The target is a GbsR/MarR family transcriptional regulator from Thermococcus.

Target sequence: MTTGAEETFVSSIERLMVRWGYTHSEGRVYGALLISPRALTIGEIVRITELSRSTVSSALAHLIRAYVITVYVNGRKKMFSAVPGLLELFLKQPKDILKHEVKPALESLEELGVEGPVLEDLKSLECLLEALPSLESRFKCPSPEGGNFK

Starting minibinder sequence: MSDSELSSDLKRIVREMDSFIRRFSKYERRYRREGSRGSRPIRRILRRLVRLLRFSVNFVEFLIDLLES

Modelled complex:
């Protein structure tokens, strides 16, 4: 089934993404990547979505910054893919935020000599994000307010 | 894990992330009112974190809605 069921799925993803603050174009690009069995080039995404290349490029940039899709280079071409499965996406996005944003932010605040509630809350956020992949009842964050994350 | 248990866990995560969004936003506003040039890197970090957490909350709320549909 190439057009009817696939278009219905992509449209459903588009509508839900718009409800949560994404654009229609971002929703269509994400839906196309999610249904594809393999990573796609920007040209392939343009053909599938029938959006302009500039619209697709802008949507891809936003989705990458939100950590809901990934990009890698194959030769000279960028390849884009969605994280498959709801749970897998849920677990991947926090790992990327932890690695690329939270840990560097902690390092920067410590270098600046910042102490008190900001640093404490950032450490608590680090613990939350580290705990998400397990969702285990026995895992405890050292946050003074948090207790078990379950 | 059942869909109901997963939905409940995701809702708890959204509440925690919303709490961080609120607190980091308050910290950013306090640094902005102080106006120090030394606070610009801290403010940039906080704004970036709030934006990323908001995107994450939006996505998790999307997942919850999908699970409960």
């Amino acid at each position: 089934m190439t057009t009817g069921a696939e278009e219905t799925f992509v449209s459903s993803i588009e509508r839900l993404m718009v409800r949560w603050g994404y654009t229609h174009s971002e929703g269509r690009v994400y839906g196309a990547l999610l249904i594809s069995p393999r990573a796609l080039t920007i040209g392939e995404i343009v053909r599938i979505t029938e959006l302009s290349r500039s619209t697709v490029s802008s949507a891809l940039a936003h989705l990458i910054r939100a950590y809901v899709i990934t990009v890698y280079v194959n030769g000279r071409k960028k390849m884009f893919s969605a994280v498959p499965g709801l749970l897998e996406l849920f677990l991947k996005q926090p790992k990327d935020i932890l690695k690329h944003e939270v840990k560097p932010a902690l390092e920067s605040l410590e270098e600046l000599g910042v102490e008190g509630p900001v640093l404490e809350d950032l450490k608590s956020l680090e613990c939350l994000l580290e705990a998400l992949p397990s969702l285990e009842s026995r895992f405890k964050c050292p946050s003074p307010e948090g207790g078990n994350f379950k | 894990m059942s869909d109901s248990e997963l939905s409940s866990d995701l809702k708890r995560i959204v509440r925690e992330m919303d709490s961080f969004i609120r607190r980091f936003s308050k910290y950013e506003r306090r640094y902005r009112r102080e106006g120090s040039r030394g606070s610009r890197p801290i403010r940039r970090i906080l704004r970036r974190l709030v934006r990323l957490l908001r995107f994450s909350v939006n996505f998790v709320e999307f997942l919850i809605d999908l699970l409960e549909s």

All structures and outcomes here are computed, with designs judged by a predicted score rather than by experiment.

## Leucine 10

In the binder's first helix, L10 rests against the target's F90. What happens with L10→Q, which makes this position polar?

Predicted binding is unchanged, and the starting sequence remains the working design. Q10 gives up the F90 contact and only grazes target L87, so the interface seems to depend little on this leucine.

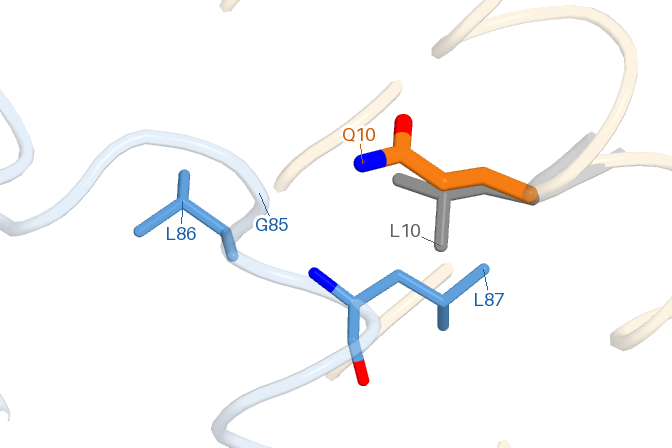
L10→Q near target G85, L86 and L87, with the old binder laid onto the new pose, the old side chain gray, the new one orange and target residues blue. The close-ups each come from a single predicted structure, whose polar contacts are dashed; the discussion ignores those that don't recur across predictions.

## Leucine 49

L49, in the binder's second helix, only brushes target E101, V102, A105 and L122. Does trimming it with L49→A matter?

The substitution is expected to reduce affinity and is dropped. The variant cannot be placed reliably on the target. Perhaps leucine's light contacts add up, or its bulk supports the binder's own fold.

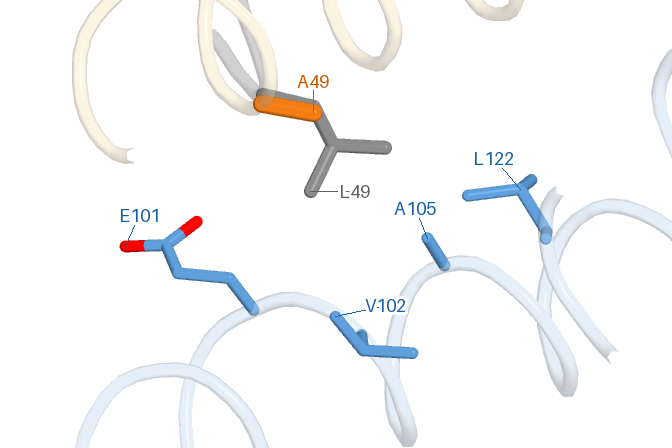
L49→A beside target E101, V102, A105 and L122.

## Positions 23 and 24

Binder R23 forms a salt bridge with target D121, while its neighbor F24 nestles against target D121, L122 and L125. How does the chemically conservative pair R23→K + F24→Y fare?

Predicted binding is sharply reduced, and neither substitution is kept. No dependable bound structure emerges. Lysine retains the charge but has fewer hydrogen-bonding options, and tyrosine could push a hydroxyl among the leucines; either might be responsible.

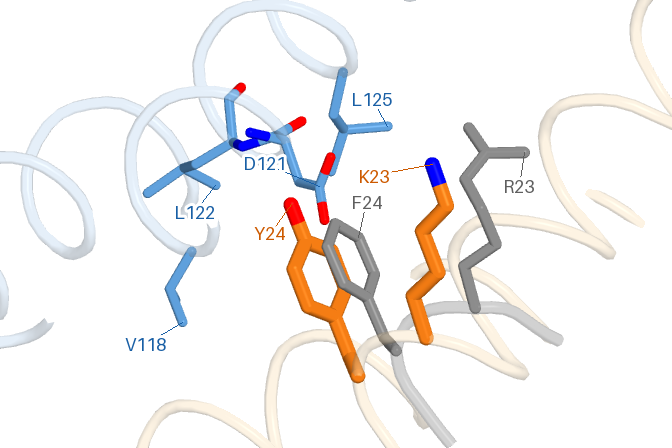
R23→K + F24→Y with target V118, D121, L122 and L125.

## Substitutions on both helices

Besides R23 and F24 at target D121, the binder has R48, which pairs with target E101 near the like-charged R65, and F62, which lies on target L16 and W20. What follows from R23→N + F24→R + R48→H + F62→A?

This variant is far inferior by the score and is discarded. Its position on the target is uncertain. Replacing two salt-bridging arginines and two aromatic rings plausibly removes several anchors, though their separate costs are unknown.

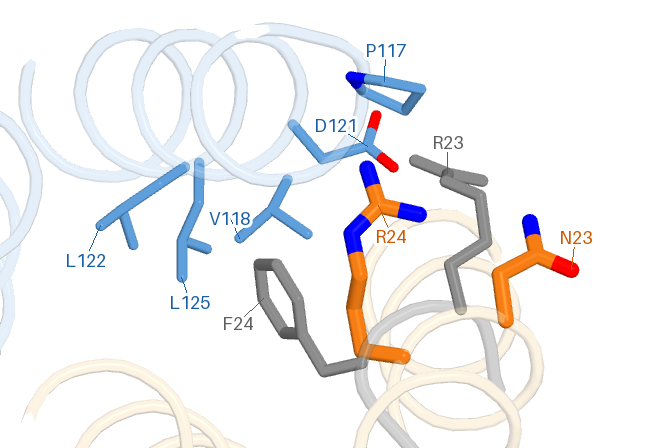
R23→N + F24→R near target P117, V118, D121, L122 and L125, with the variant laid onto the earlier design's pose.

## Serine 56

The binder's short S56 scarcely reaches target Q93 and I97. What does a longer polar side chain, S56→Q, do here?

It is expected to enhance affinity greatly, and this variant becomes the working design. Q56 hydrogen-bonds to target Q93 and fits against P94 and I97. Glutamine probably spans a gap that serine cannot, offering both methylene groups for packing and an amide for bonding. Elsewhere, binder R48 gains a hydrogen bond to the backbone of target R65, and binder F62 takes over from L66 against target L86.

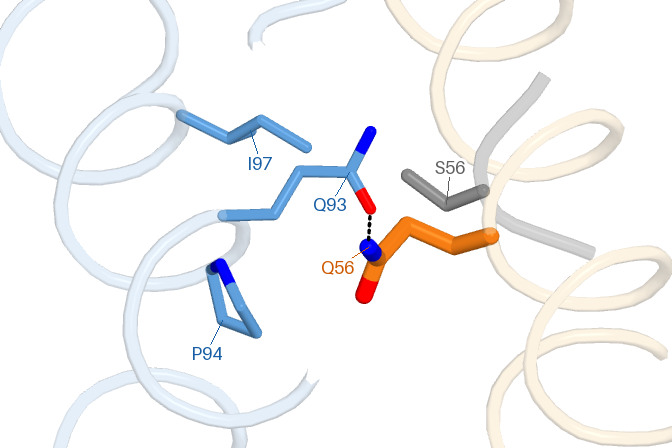
S56→Q with target Q93, P94 and I97.

## Leucine 53

Binder L53 meets target L125. Does enlarging it with L53→F change the prediction?

The score is about level, so leucine stays. F53 keeps L125 and also reaches target I97 and L129, while binder F62 loses target L86. There seems to be room for a ring, but its extra contacts bring no net predicted benefit.

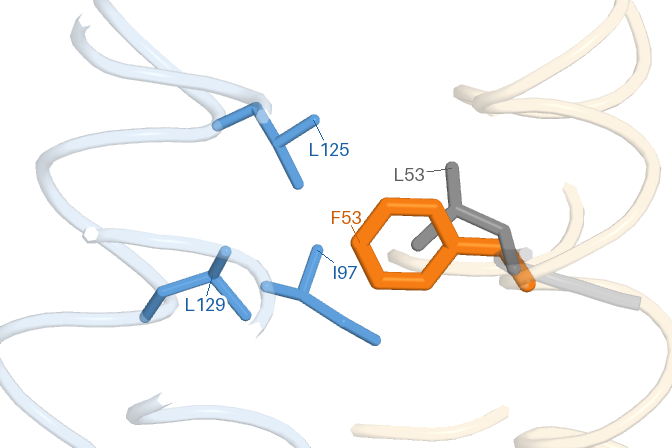
L53→F among target I97, L125 and L129.

## Arginine 12

In the working design, R12 on the first helix has no consistent partner on the target. What comes of removing its charge with R12→N?

Predicted binding holds steady, and the variant is set aside. N12 finds no lasting partner either, which suggests that this position contributes little to the interface.

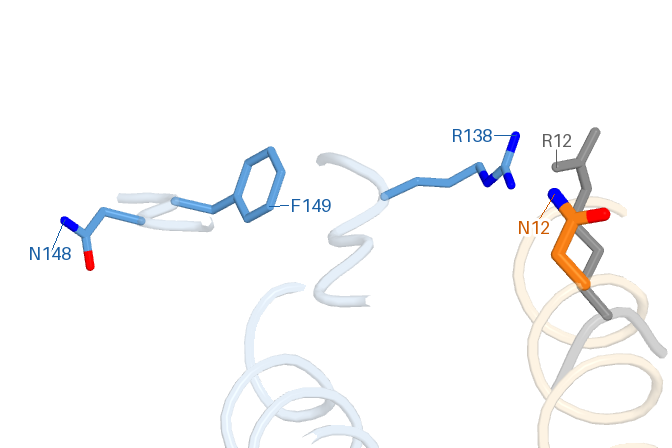
R12→N near target R138, N148 and F149.

## Leucine 66

Near the binder's C terminus, L66 no longer makes a stable target contact. Would L66→I, which moves the side chain's branch closer to the backbone, make a difference?

No real change in affinity is expected, and L66 is retained. Isoleucine also stays unengaged, so the target probably has little opportunity to distinguish the two shapes.

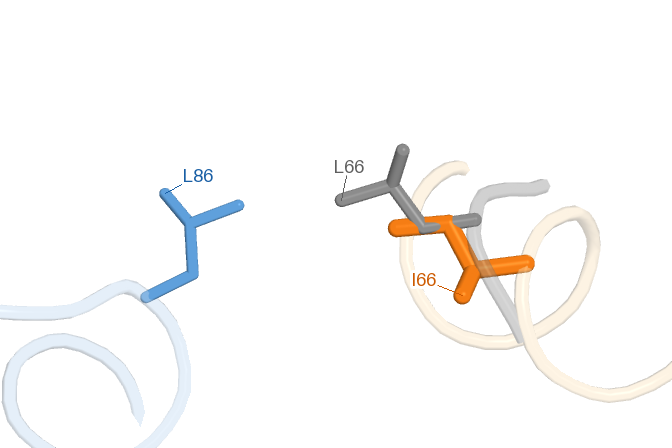
L66→I near target L86.

## Isoleucine 45

I45, on the binder's second helix, leans on target A105. How does this spot respond to the charge of I45→K?

The two designs score much alike, and isoleucine remains. K45 still touches A105, perhaps using its hydrocarbon stem while leaving the charged tip in water. Other contacts shift both ways: binder L49 gains target L125, for instance, while binder I42 loses target V114.

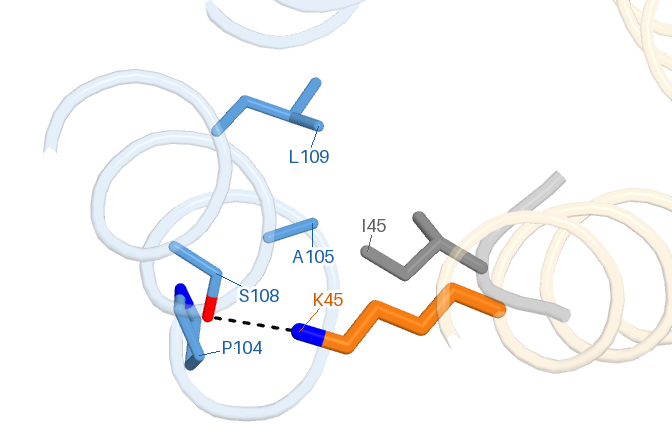
I45→K beside target P104, A105, S108 and L109.

## Positions 9, 56, 58 and 59

Binder D9 skims target L135. On the second helix, Q56 bonds to target Q93, N58 bonds to the backbone of target W20, and F59 sits among target L86, L89 and F90. What should we expect from D9→Y + Q56→K + N58→M + F59→Y?

The combination is expected to hurt badly and is not adopted. Y9 settles on target L135, K56 touches target Q93 and I97, and M58 meets target M17, but both of those hydrogen bonds disappear. Y59 bonds to target Y30 and leaves L86 and F90. Losing polar links and hydrophobic packing together may explain the drop, with no single substitution identifiable as the cause.

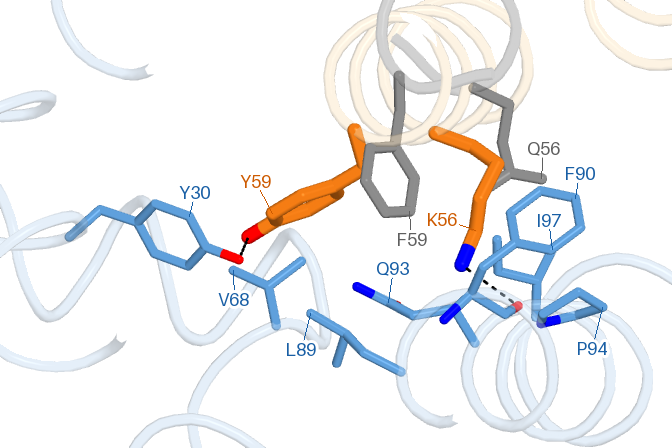
Q56→K + F59→Y with target Y30, V68, L89, F90, Q93, P94 and I97.

## Positions 10 and 60

Binder L10 and V60 contact target F90 from different helices. What is the effect of L10→Y + V60→E?

Predicted binding is reduced, so the working design stands. Both new residues still touch F90, but binder Q56 loses its hydrogen bond to target Q93. A carboxylate beside this hydrophobic ring may be costly, although the tyrosine could also contribute.

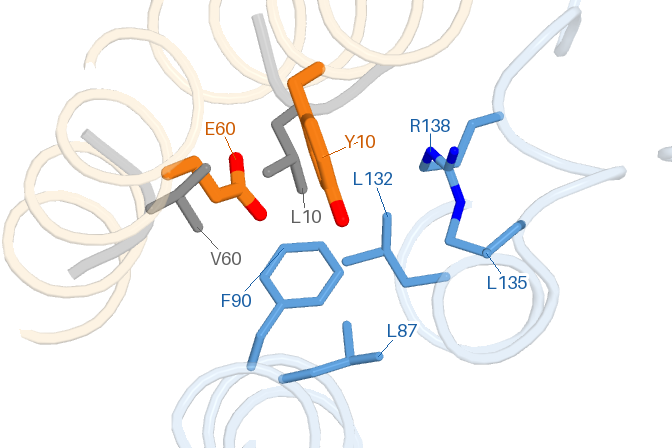
L10→Y + V60→E with target L87, F90, L132, L135 and R138.

## Phenylalanine 24

Binder F24 still occupies the patch formed by target D121, L122 and L125. What does F24→Y do on its own?

This one added hydroxyl is expected to reduce affinity severely, and phenylalanine stays. Y24 holds no consistent target contact, and nearby binder F20 loses target S124 and L128. The site likely lacks the room or the polar partner that a buried hydroxyl needs. That could also account for the earlier result with R23→K + F24→Y.

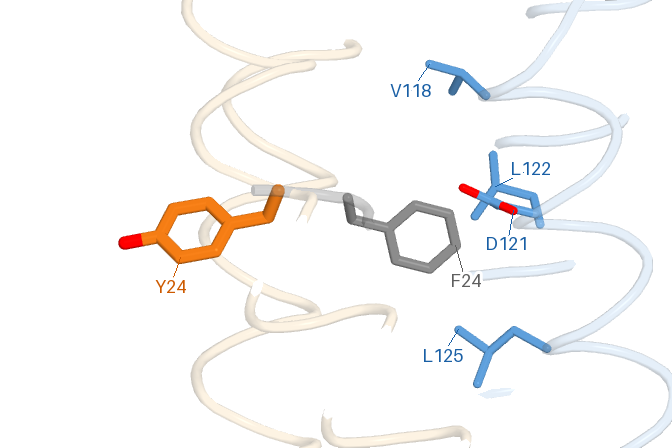
F24→Y beside target V118, D121, L122 and L125.

## Phenylalanine 20

One helical turn away, binder F20 lies across target D121, S124, L125 and L128. How does the same chemical change, F20→Y, play out here?

Predicted binding is essentially unchanged, and the substitution is not carried forward. Y20 preserves those contacts and adds hydrogen bonds to the side chain of target S124 and the backbone of S124 and L125. These bonds may simply repay the cost of taking the hydroxyl out of water.

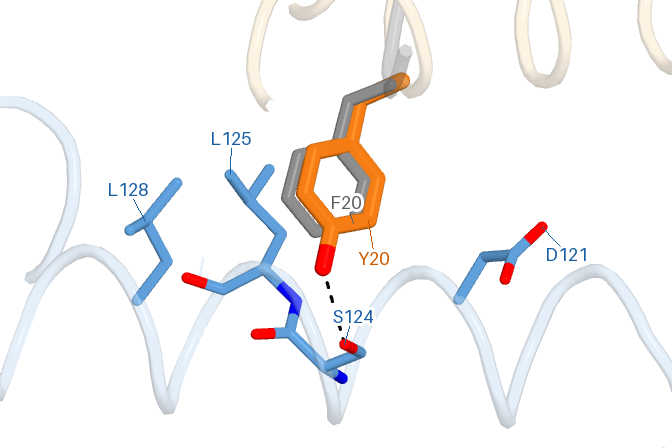
F20→Y with target D121, S124, L125 and L128.

## Glutamate 5

E5, near the binder's N terminus, has no persistent contact with the target. Does neutralizing it with E5→Q register?

The variant is comparable by the score, and E5 remains. Q5 is similarly detached, so the charge here appears unimportant to the interface.

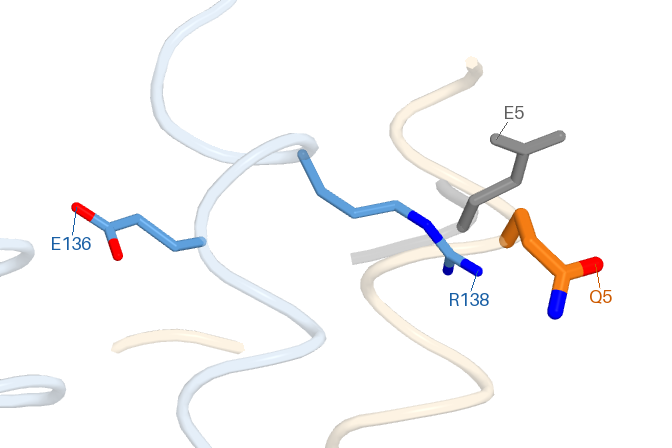
E5→Q near target E136 and R138.

## Positions 16, 23, 24 and 48

Binder E16 touches target L128, while R23 and F24 hold the region around target D121. Binder R48 engages target E101 and the backbone of R65. Where does E16→F + R23→D + F24→L + R48→S lead?

A large loss of affinity is predicted, and the set is rejected. With no trustworthy pose, we can only reason from chemistry. D23 might repel target D121, L24 might underfill the ring's site, and S48 cannot form a salt bridge.

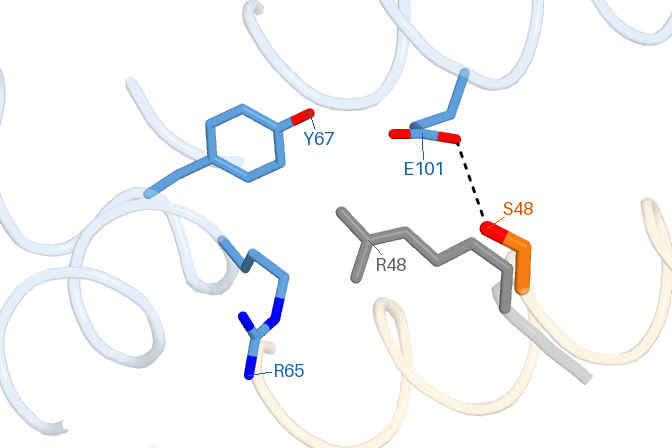
R48→S with target R65, Y67 and E101.

## Positions 12, 16, 48 and 52

Binder L52 lies against target Y67 and E101. As before, R12 is unengaged, E16 meets target L128, and R48 links target E101 and R65. How does R12→G + E16→L + R48→K + L52→R compare with the working design?

It is inferior by the score and goes no further. G12 stays unengaged, and L16 touches target L128 and F149. K48 keeps the salt bridge but loses the backbone hydrogen bond. R52 meets target I97 and bonds to Q93, while binder Q56 loses its own bond to that residue. Competition for Q93 is one possible cause; glycine might also loosen the first helix.

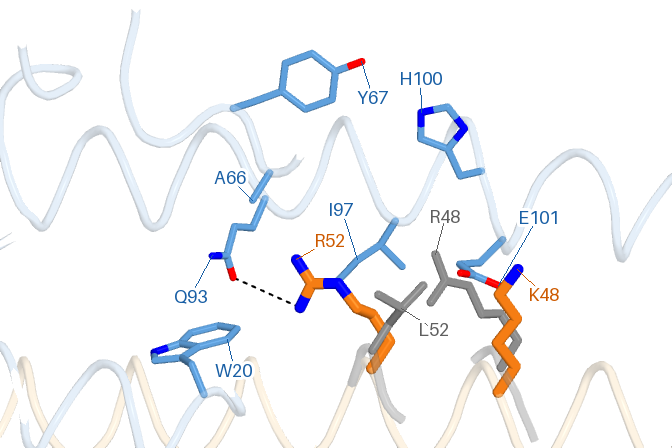
R48→K + L52→R with target W20, A66, Y67, Q93, I97, H100 and E101.

## Positions 41 and 62

Early in the binder's second helix, P41 makes glancing contact with target L112. Toward the other end, F62 covers target L16, W20 and L86. What does P41→K + F62→Y bring?

Predicted binding is greatly improved, and both substitutions enter the working design. The contacts do not explain why: K41 only brushes target S108 and L112, and Y62 keeps L16 and W20 but loses L86. Replacing proline may steady the helix, or tyrosine may suit a partly exposed site, but neither effect is isolated.

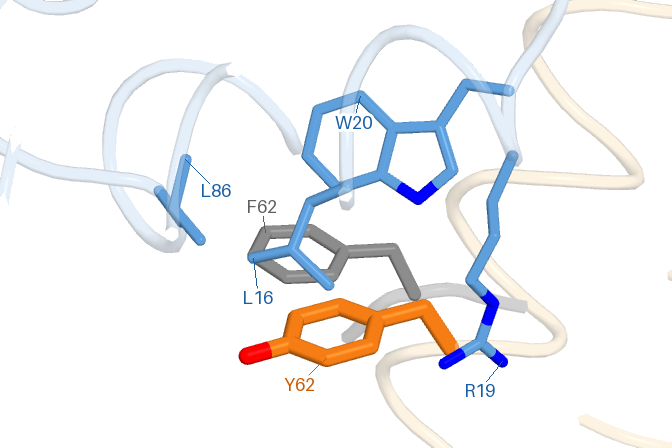
F62→Y beside target L16, R19, W20 and L86.

## Positions 9, 17, 19 and 59

Binder D9 now forms a salt bridge with target R138, binder M17 touches target L128, and binder S19 has no regular partner. On the second helix, F59 contacts target W20, L86, L89 and F90. What results from D9→I + M17→Y + S19→R + F59→L?

Together they are expected to help, and all four are kept. I9 trades the salt bridge for contact with target L135, Y17 retains target L128, and R19 just reaches target D121. L59 keeps the partners of the larger ring, while binder F55 exchanges target G21 and H62 for M17 and V68. Better hydrophobic fit is a plausible reason, though the credit belongs to the set.

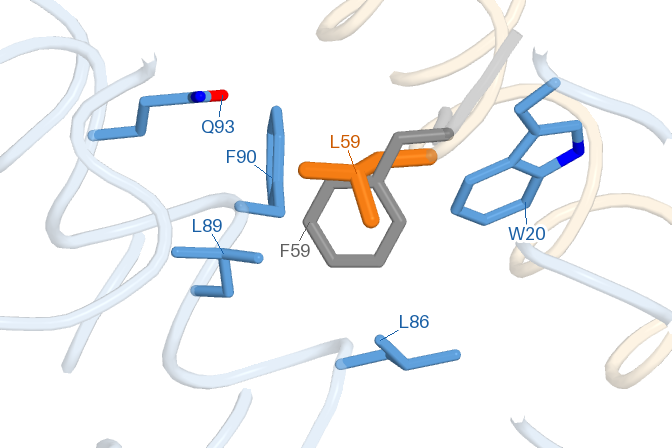
F59→L among target W20, L86, L89, F90 and Q93.

## Phenylalanine 55

Binder F55 is surrounded by target M17, W20, Y22, V68, L89 and Q93. What happens when F55→D puts a small, charged side chain there?

Predicted affinity falls steeply, and F55 stays. The binder shifts on the target, with D55 forming a hydrogen bond to target S12 and a salt bridge to R15. These polar links apparently cannot make up for an aromatic ring in a largely hydrophobic pocket.

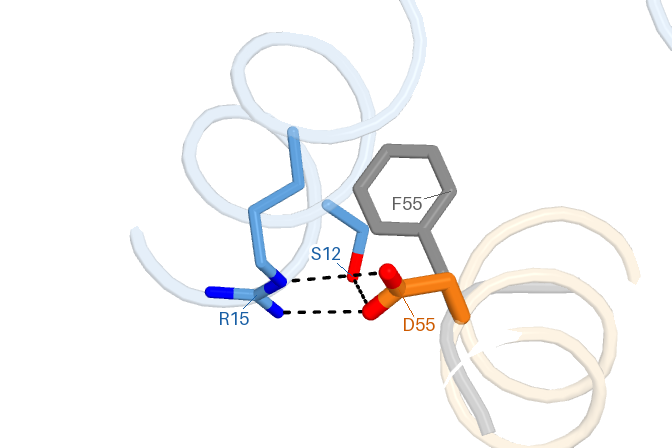
F55→D near target S12 and R15, with the old binder laid onto the new pose.

## What this target wants

The best design carries D9→I + M17→Y + S19→R + P41→K + S56→Q + F59→L + F62→Y. It is far superior to the start by the score, and its interface is predicted with confidence.

Final sequence: MSDSELSSILKRIVREYDRFIRRFSKYERRYRREGSRGSRKIRRILRRLVRLLRFQVNLVEYLIDLLES

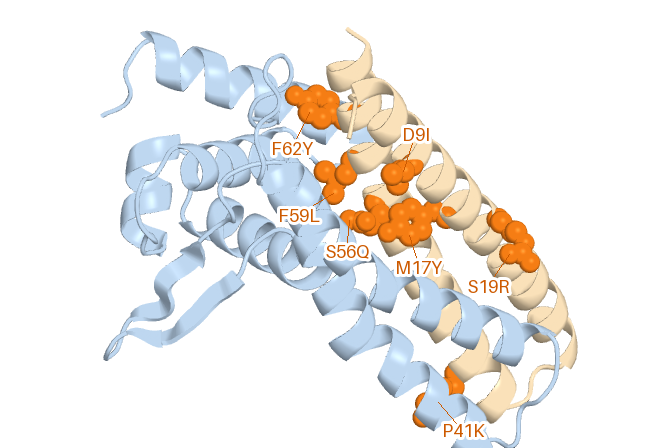
The whole final complex, with the target pale blue, the binder pale orange and side chains that differ from the start as orange spheres.

The predictions favor two phenylalanine anchors on the binder: F24 against target L122 and L125, and F55 in the pocket around target W20. They also favor glutamine at binder position 56, where it reaches target Q93; this is the only gain traced to a single substitution. Leucine is preferred to alanine at binder position 49, despite its light contacts.

Evidence from combined substitutions is less specific. It supports keeping binder R23 and R48 opposite target D121 and E101, with hydrophobic residues at binder positions 52, 59 and 60. Binder K41 and Y62 are favored as a pair, and I9, Y17, R19 and L59 as a group.

The clearest things to avoid in the binder are tyrosine at 24 and aspartate at 55, and combinations that break the hydrogen bond from Q56 to target Q93 are also disfavored. Extra contacts at binder positions 20 and 53 leave the score about level, so the predictions favor preserving the aromatic anchors and well-placed polar links over simply touching more of the target.